A nanobody against a crAss001_48 related protein

The target was a crAss001_48 related protein from Yersiniaceae, possibly a single domain of it. The site was a mostly helical surface, with nonpolar side chains lying beside polar and charged ones.

Target sequence: MMEPHVKRVVCEREELAKKCDALLIFLSGDVFLSLPKEKKDLLHEQYALMRDYLNILDRRLALESRN

Starting nanobody: EVQLVESGGGVVQPGGSLRLSCAASGFTISDYVMYWYRQAAGIERELIASILIGGFIYYVKSVKGRFTISRDNSENTMYLQMNSLRAEDTGLYYCAKTGVDRGGRITTPSGSLDYWGQGTLVTVSS

Co-folded model of the target and the binder:
Amino acid sequence: MMEPHVKRVVCEREELAKKCDALLIFLSGDVFLSLPKEKKDLLHEQYALMRDYLNILDRRLALESRN
Amino acid sequence: EVQLVESGGGVVQPGGSLRLSCAASGFTISDYVMYWYRQAAGIERELIASILIGGFIYYVKSVKGRFTISRDNSENTMYLQMNSLRAEDTGLYYCAKTGVDRGGRITTPSGSLDYWGQGTLVTVSS
């Protein structure tokens, strides 16, 4: 049985993972590849930041399962 | 048949270097997002690096500047060069193929991973 605050972290992690997947799909397609360099650079930066946040959420969840 | 075979693991002292290889068969490595994961004992697998179809590379903060992901399309092989190794880098290292193809289609609904290999063990100890 999961504590309510842990459920909120799981929900946030799942929502963020879906957004990461959606952005990855866009970054893999021809529309993205045709964008100006400045826009491509920002979208890559956004993806990296979202992955970093996802990593932190995973580490927070791992901490909850340690005991 | 899709297959990924990791190699290059071993025992090394802190500060040392290793190069891991991920030999792929059954698909063209440059058509997919590719990942390196690691798993320490008693811990969930951790994404450490990825290379996107267009060549953009992401590293988690703990390895950025020390690890370098690359691929050789003529050998259909991805590499992970690991420098300045630390004790916390000890673990089983896996490469993985995402389900996102060149057209941006996700083929696996539970995440972007479609397949992964058996792993290669890296031990960093004094």
């Amino acid at each position: 049985m999961m504590e309510p605050h842990v459920k909120r972290v799981v929900c946030e992690r799942e929502e963020l993972a879906k957004k990461c997947d959606a952005l990855l799909i866009f970054l893999s397609g021809d529309v993205f590849l045709s964008l100006p360099k400045e826009k491509k650079d920002l979208l890559h930066e956004q993806y990296a930041l979202m992955r970093d946040y996802l990593n932190i959420l995973d580490r927070r969840l791992a901490l909850e399962s340690r005991n | 048949e899709v297959q990924l075979v990791e190699s290059g693991g071993g025992v090394v002292q802190p500060g040392g270097s290793l190069r891991l290889s991920c030999a792929a068969s059954g698909f063209t490595i440059s058509d997919y997002v590719m990942y390196w994961y690691r798993q320490a004992a008693g811990i969930e697998r951790e994404l450490i690096a990825s290379i996107l179809i267009g060549g953009f590379i992401y590293y988690v903060k703990s390895v950025k500047g020390r690890f370098t992901i690359s691929r050789d399309n003529s050998e259909n092989t991805m590499y992970l060069q690991m420098n300045s190794l630390r004790a916390e880098d000890t673990g089983l290292y896996y490469c993985a193929k995402t389900g996102v193809d060149r057209g941006g289609r996700i083929t696996t609904p539970s995440g972007s991973l479609d397949y992964w290999g058996q792993g290669t063990l890296v031990t960093v100890s004094s």

The structures and binding effects described here were all computed, and experiments might show something different. Numbering is sequential along each chain and follows no antibody scheme. Residues belong to the nanobody unless identified as the target's.

In the starting model, Val33 of CDR1 and Leu52 of CDR2 met target Leu24, while Val100 and Ile106 of CDR3 covered target Ile25. Ile53, Phe56 and Tyr58 extended the CDR2 side of the interface.

The first step, Phe56 to His in CDR2, was predicted to diminish binding greatly. The phenyl ring had rested against target His44 and Ala48, and the variant could not be placed reliably. Histidine is also aromatic, but it is smaller and more polar, which probably made it a poor cover for that surface.

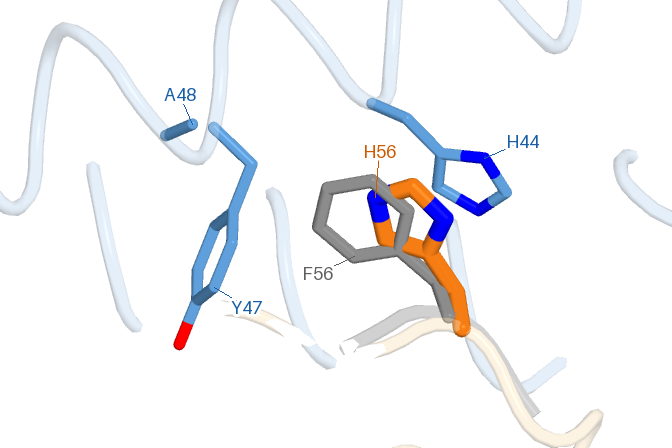
Phe56 to His, laid onto the parent's pose, with the old side chain in gray, the new one in orange, and target His44, Tyr47 and Ala48 in blue. In every panel, a dashed line is a polar contact in that particular model; some don't hold up in repeat predictions, and the text doesn't count them.

Step two paired Ile53 to Thr with Phe56 to Met and was computed to be strongly unfavorable. Ile53 had leaned on target Ser28, so both that contact and the ring's packing were at stake. No dependable pose emerged, and this step alone could not divide the blame.

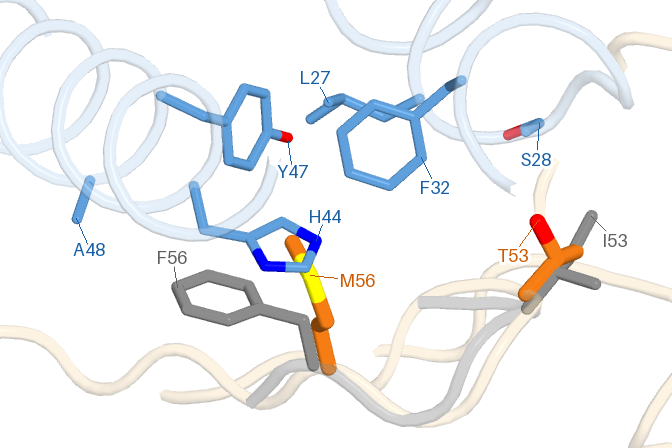
Ile53 to Thr and Phe56 to Met, laid onto the parent's pose, near target Ser28, His44 and Ala48.

With Phe56 to Asn, the nanobody was predicted to bind far worse. Its placement was uncertain, but a short polar amide seemed unlikely to span target His44 and Ala48 as the ring had.

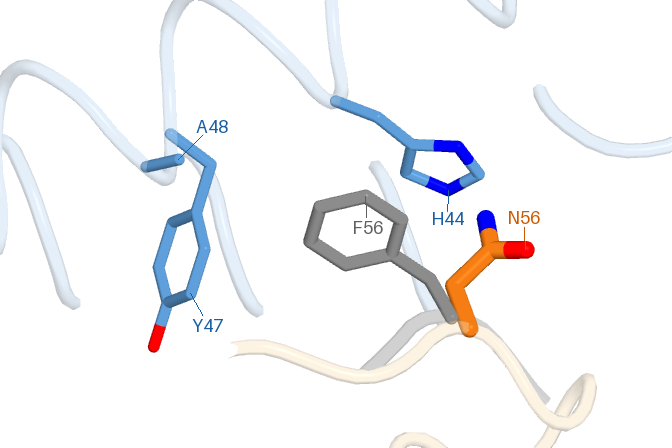
Phe56 to Asn, laid onto the parent's pose, beside target His44, Tyr47 and Ala48.

Tyr58 to Phe, also in CDR2, was predicted to diminish binding sharply. The tyrosine had lain against target Ala48, Arg51 and Asp52, hydrogen bonding to both the side chain and backbone of that aspartate. The variant had no trustworthy pose, but since only the hydroxyl had been removed, those bonds were the likely loss.

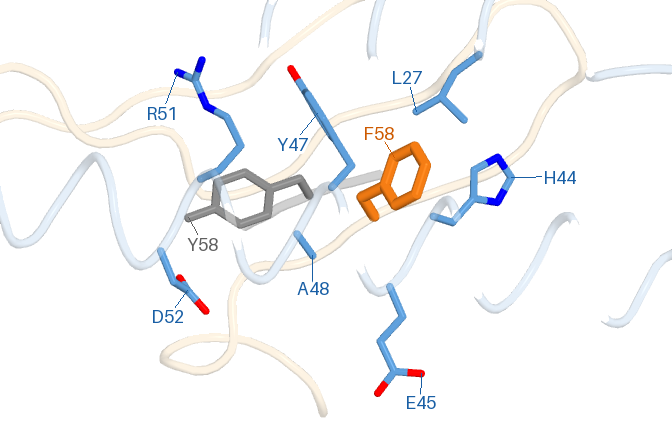
Tyr58 to Phe among target residues including Ala48, Arg51 and Asp52.

Leu113 to Val in CDR3 was computed to be favorable, and this variant replaced the starting design as the parent. Neither side chain made steady contact with the target, so the interface offered no explanation. An effect on the shape of the loop was one possibility.

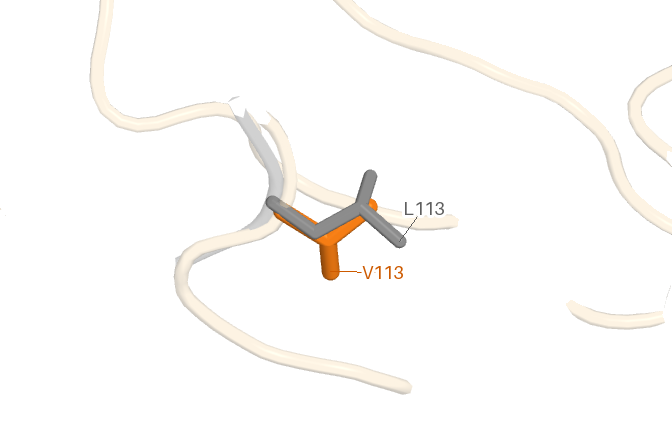
Leu113 to Val, with no target residue close enough to draw.

On that parent, Thr98 to Ser in CDR3 left predicted binding about the same and was set aside. It removed a methyl group at a position that had no lasting contact with the target before or after.

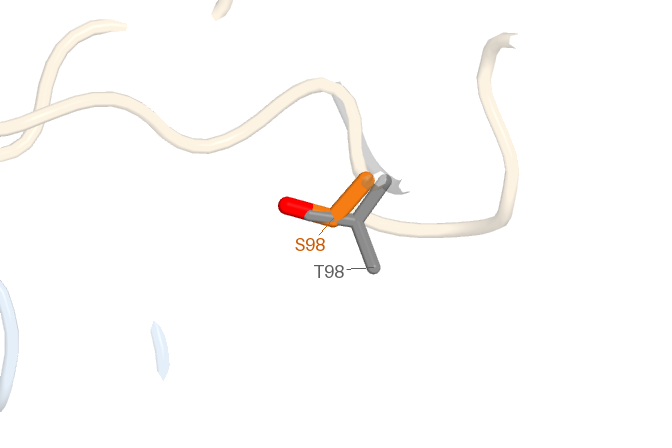
Thr98 to Ser, with no target residue within drawing range.

Phe56 to Gln was computed to be highly unfavorable. In this parent the ring packed against target His44, whereas the glutamine variant found no convincing pose. The amide had more reach than asparagine, but presumably still could not supply a broad nonpolar face.

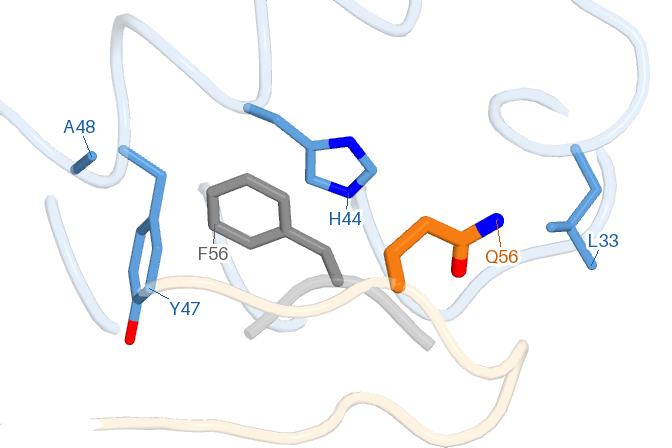
Phe56 to Gln near target Leu33, His44, Tyr47 and Ala48.

Step eight combined Val100 to Ile with Asp101 to Ser in CDR3 and was predicted to boost binding, so both passed into the parent. Val100 had by then been touching only Ile25 on the target, and the larger isoleucine reached target Leu24 as well. Position 101 lost its negative charge but only grazed target Ser28 in either form. Fuller coverage of the nonpolar patch was a plausible cause, although the replacements were not tested separately.

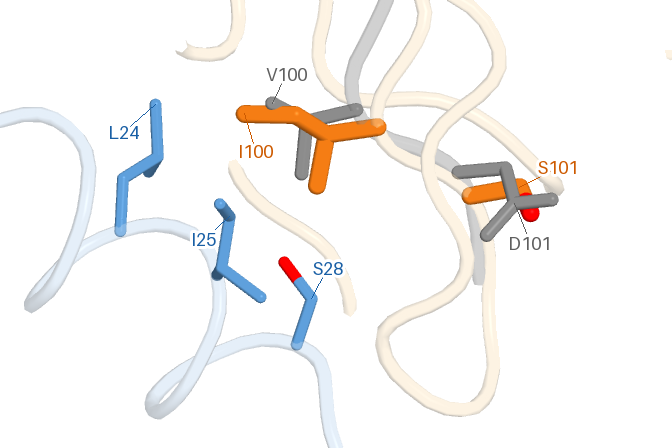
Val100 to Ile and Asp101 to Ser beside target Leu24, Ile25 and Ser28.

Ile53 to Thr, now alone, was computed to be roughly neutral and was not kept. Packing against target Ser28 dwindled to a glancing touch, and Leu52 lost its contact with target Tyr47, so neither interaction seemed essential. This cast suspicion on Met56 in step two, though the parent had changed since then.

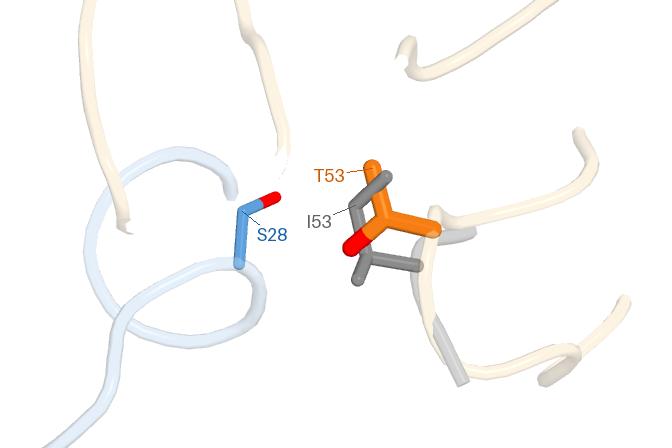
Ile53 to Thr next to target Ser28.

Thr98 to Ser was then tried on the parent carrying Ile100 and Ser101, where it was predicted to boost binding and was retained. Again, neither residue engaged the target steadily, leaving the gain unexplained by contacts. The contrast with step six suggested that its effect might depend on the surrounding loop.

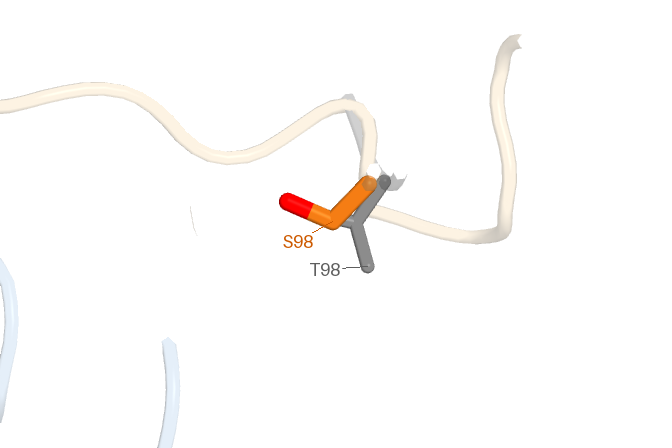
Thr98 to Ser, with the target too distant to be drawn.

The Ile100 to Leu variant was predicted to bind worse than this new parent. Leucine kept the contacts with target Leu24 and Ile25 and added one with target Ser28. Since the two side chains are isomers, the position of the branch probably mattered more than the extra reach.

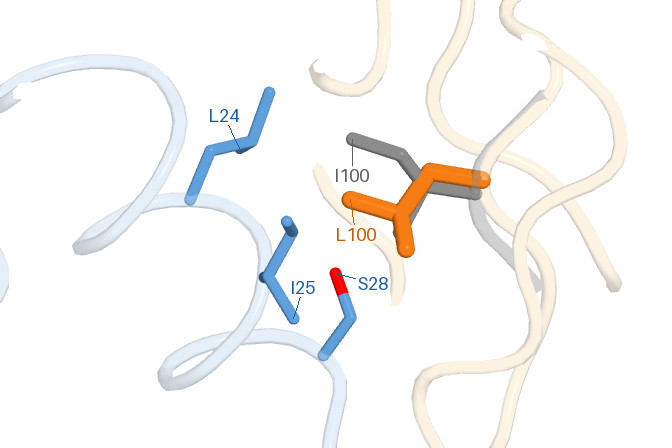
Ile100 to Leu with target Leu24, Ile25 and Ser28.

Phe56 to Met, together with Gly111 to Asp in CDR3, was computed to be unfavorable. Methionine stayed against target His44 and also reached target Phe32, while the backbone of Ile57 gained a hydrogen bond to that histidine. However, Asp111 lost the faint contact that glycine had made with target Ile25, and Ser110 came away from target Asp21. Either losing the ring or putting a charged side chain in place of a flexible glycine could have been responsible.

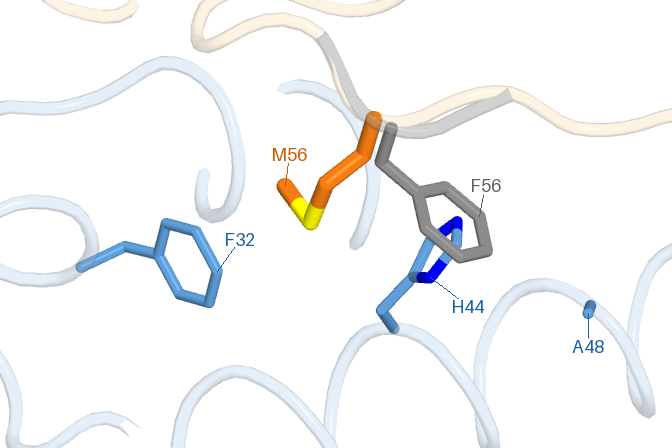
Phe56 to Met beside target Phe32, His44 and Ala48.

Val33 to Phe in CDR1 with Leu52 to Thr in CDR2 was predicted to diminish binding severely. Both original residues had pressed on target Leu24, with Leu52 also meeting target Leu27, and the variant could not be positioned with confidence. Crowding by the ring, lost packing from the smaller polar threonine, or both might have accounted for it.

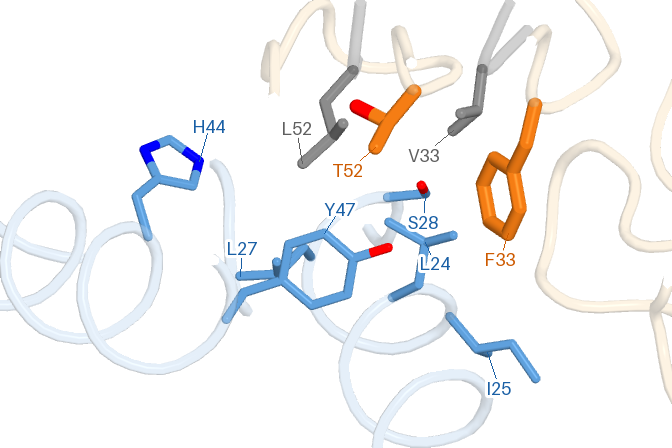
Val33 to Phe and Leu52 to Thr near target residues including Leu24, Leu27 and Tyr47.

With Arg102 to Leu in CDR3, the design was predicted to bind worse. Arginine had only brushed target Ser28, and leucine did the same while also skimming target Leu33. Such marginal contacts explained little, though a charged residue may have better suited the watery rim of the interface.

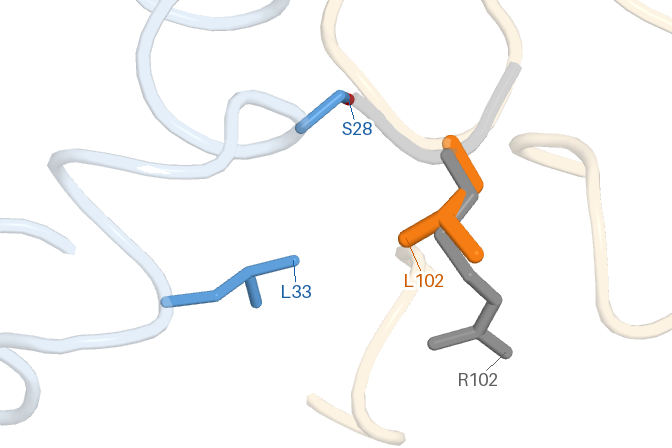
Arg102 to Leu with target Ser28 and Leu33.

Val33 to Trp combined with Ile100 to Gln was computed to be very unfavorable. In the parent, Val33 sat on target Leu24, and Ile100 covered that leucine and target Ile25. The variant gave no reliable pose. A bulky indole and a polar amide were each plausible misfits for this patch, and their effects could not be separated.

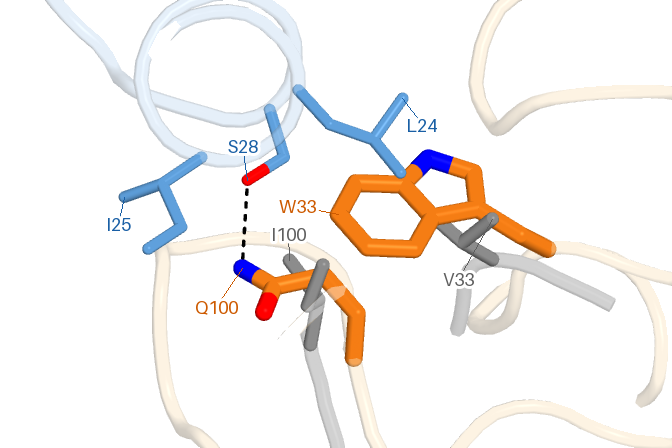
Val33 to Trp and Ile100 to Gln near target Leu24, Ile25 and Ser28.

The Phe56 to Thr variant was predicted to bind far worse. Threonine preserved contact with target His44 and even hydrogen bonded to it, while Ser110 lost its packing against target Asp21. The new bond apparently could not compensate for the missing ring, in keeping with the other polar replacements here.

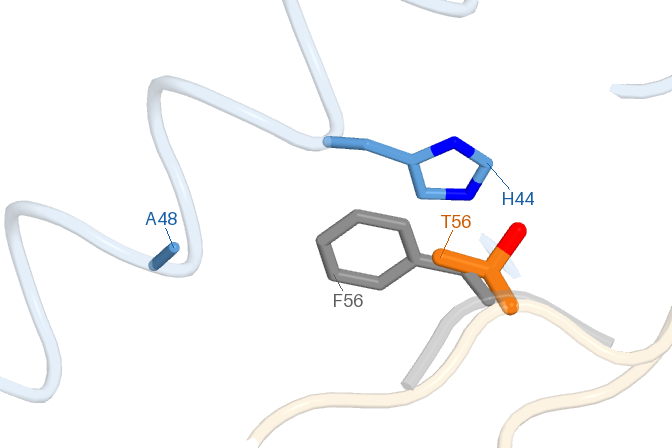
Phe56 to Thr beside target His44 and Ala48.

The best design was the parent established in step ten, carrying Thr98 to Ser, Val100 to Ile, Asp101 to Ser and Leu113 to Val. It was predicted to bind far better than the start, and its interface was modelled with confidence.

Final nanobody: EVQLVESGGGVVQPGGSLRLSCAASGFTISDYVMYWYRQAAGIERELIASILIGGFIYYVKSVKGRFTISRDNSENTMYLQMNSLRAEDTGLYYCAKSGISRGGRITTPSGSVDYWGQGTLVTVSS

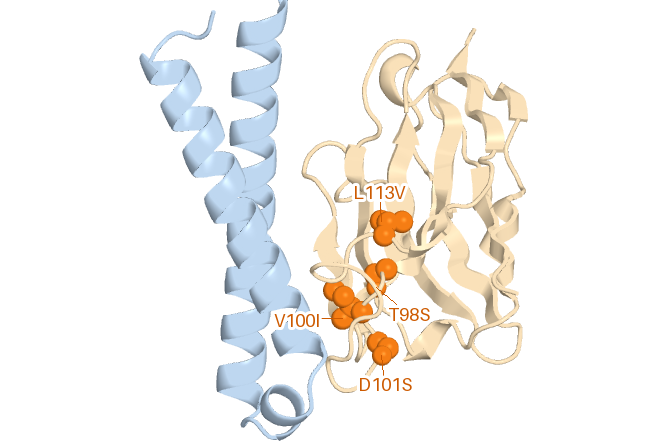
The whole final complex, with the target in pale blue, the nanobody in pale orange, and side chains that differ from the start as orange spheres.

Taken together, the predictions favored aliphatic side chains over target Leu24, Ile25 and Leu27, supplied by Val33, Leu52, Ile100 and Ile106, with isoleucine preferred to leucine at 100. In CDR2 they favored the nonpolar ring of Phe56 against target His44, and Tyr58 with its hydroxyl intact, which in the final model hydrogen bonded to target Asp52 and Asn55. The backbones of Gly103 and Gly104 bonded to the backbone of target Ser28, and Ser110 rested on target Asp21, although these positions were never varied. Away from the interface, the smaller Val113 and, in the later loop, Ser98 were preferred, while position 53 tolerated threonine.

The predictions argued against polar residues at 56, phenylalanine at 58 and leucine at 102. Less certainly, because they were tried only in pairs, they also argued against large aromatics at 33, polar residues at 52 or 100, methionine at 56 and aspartate at 111.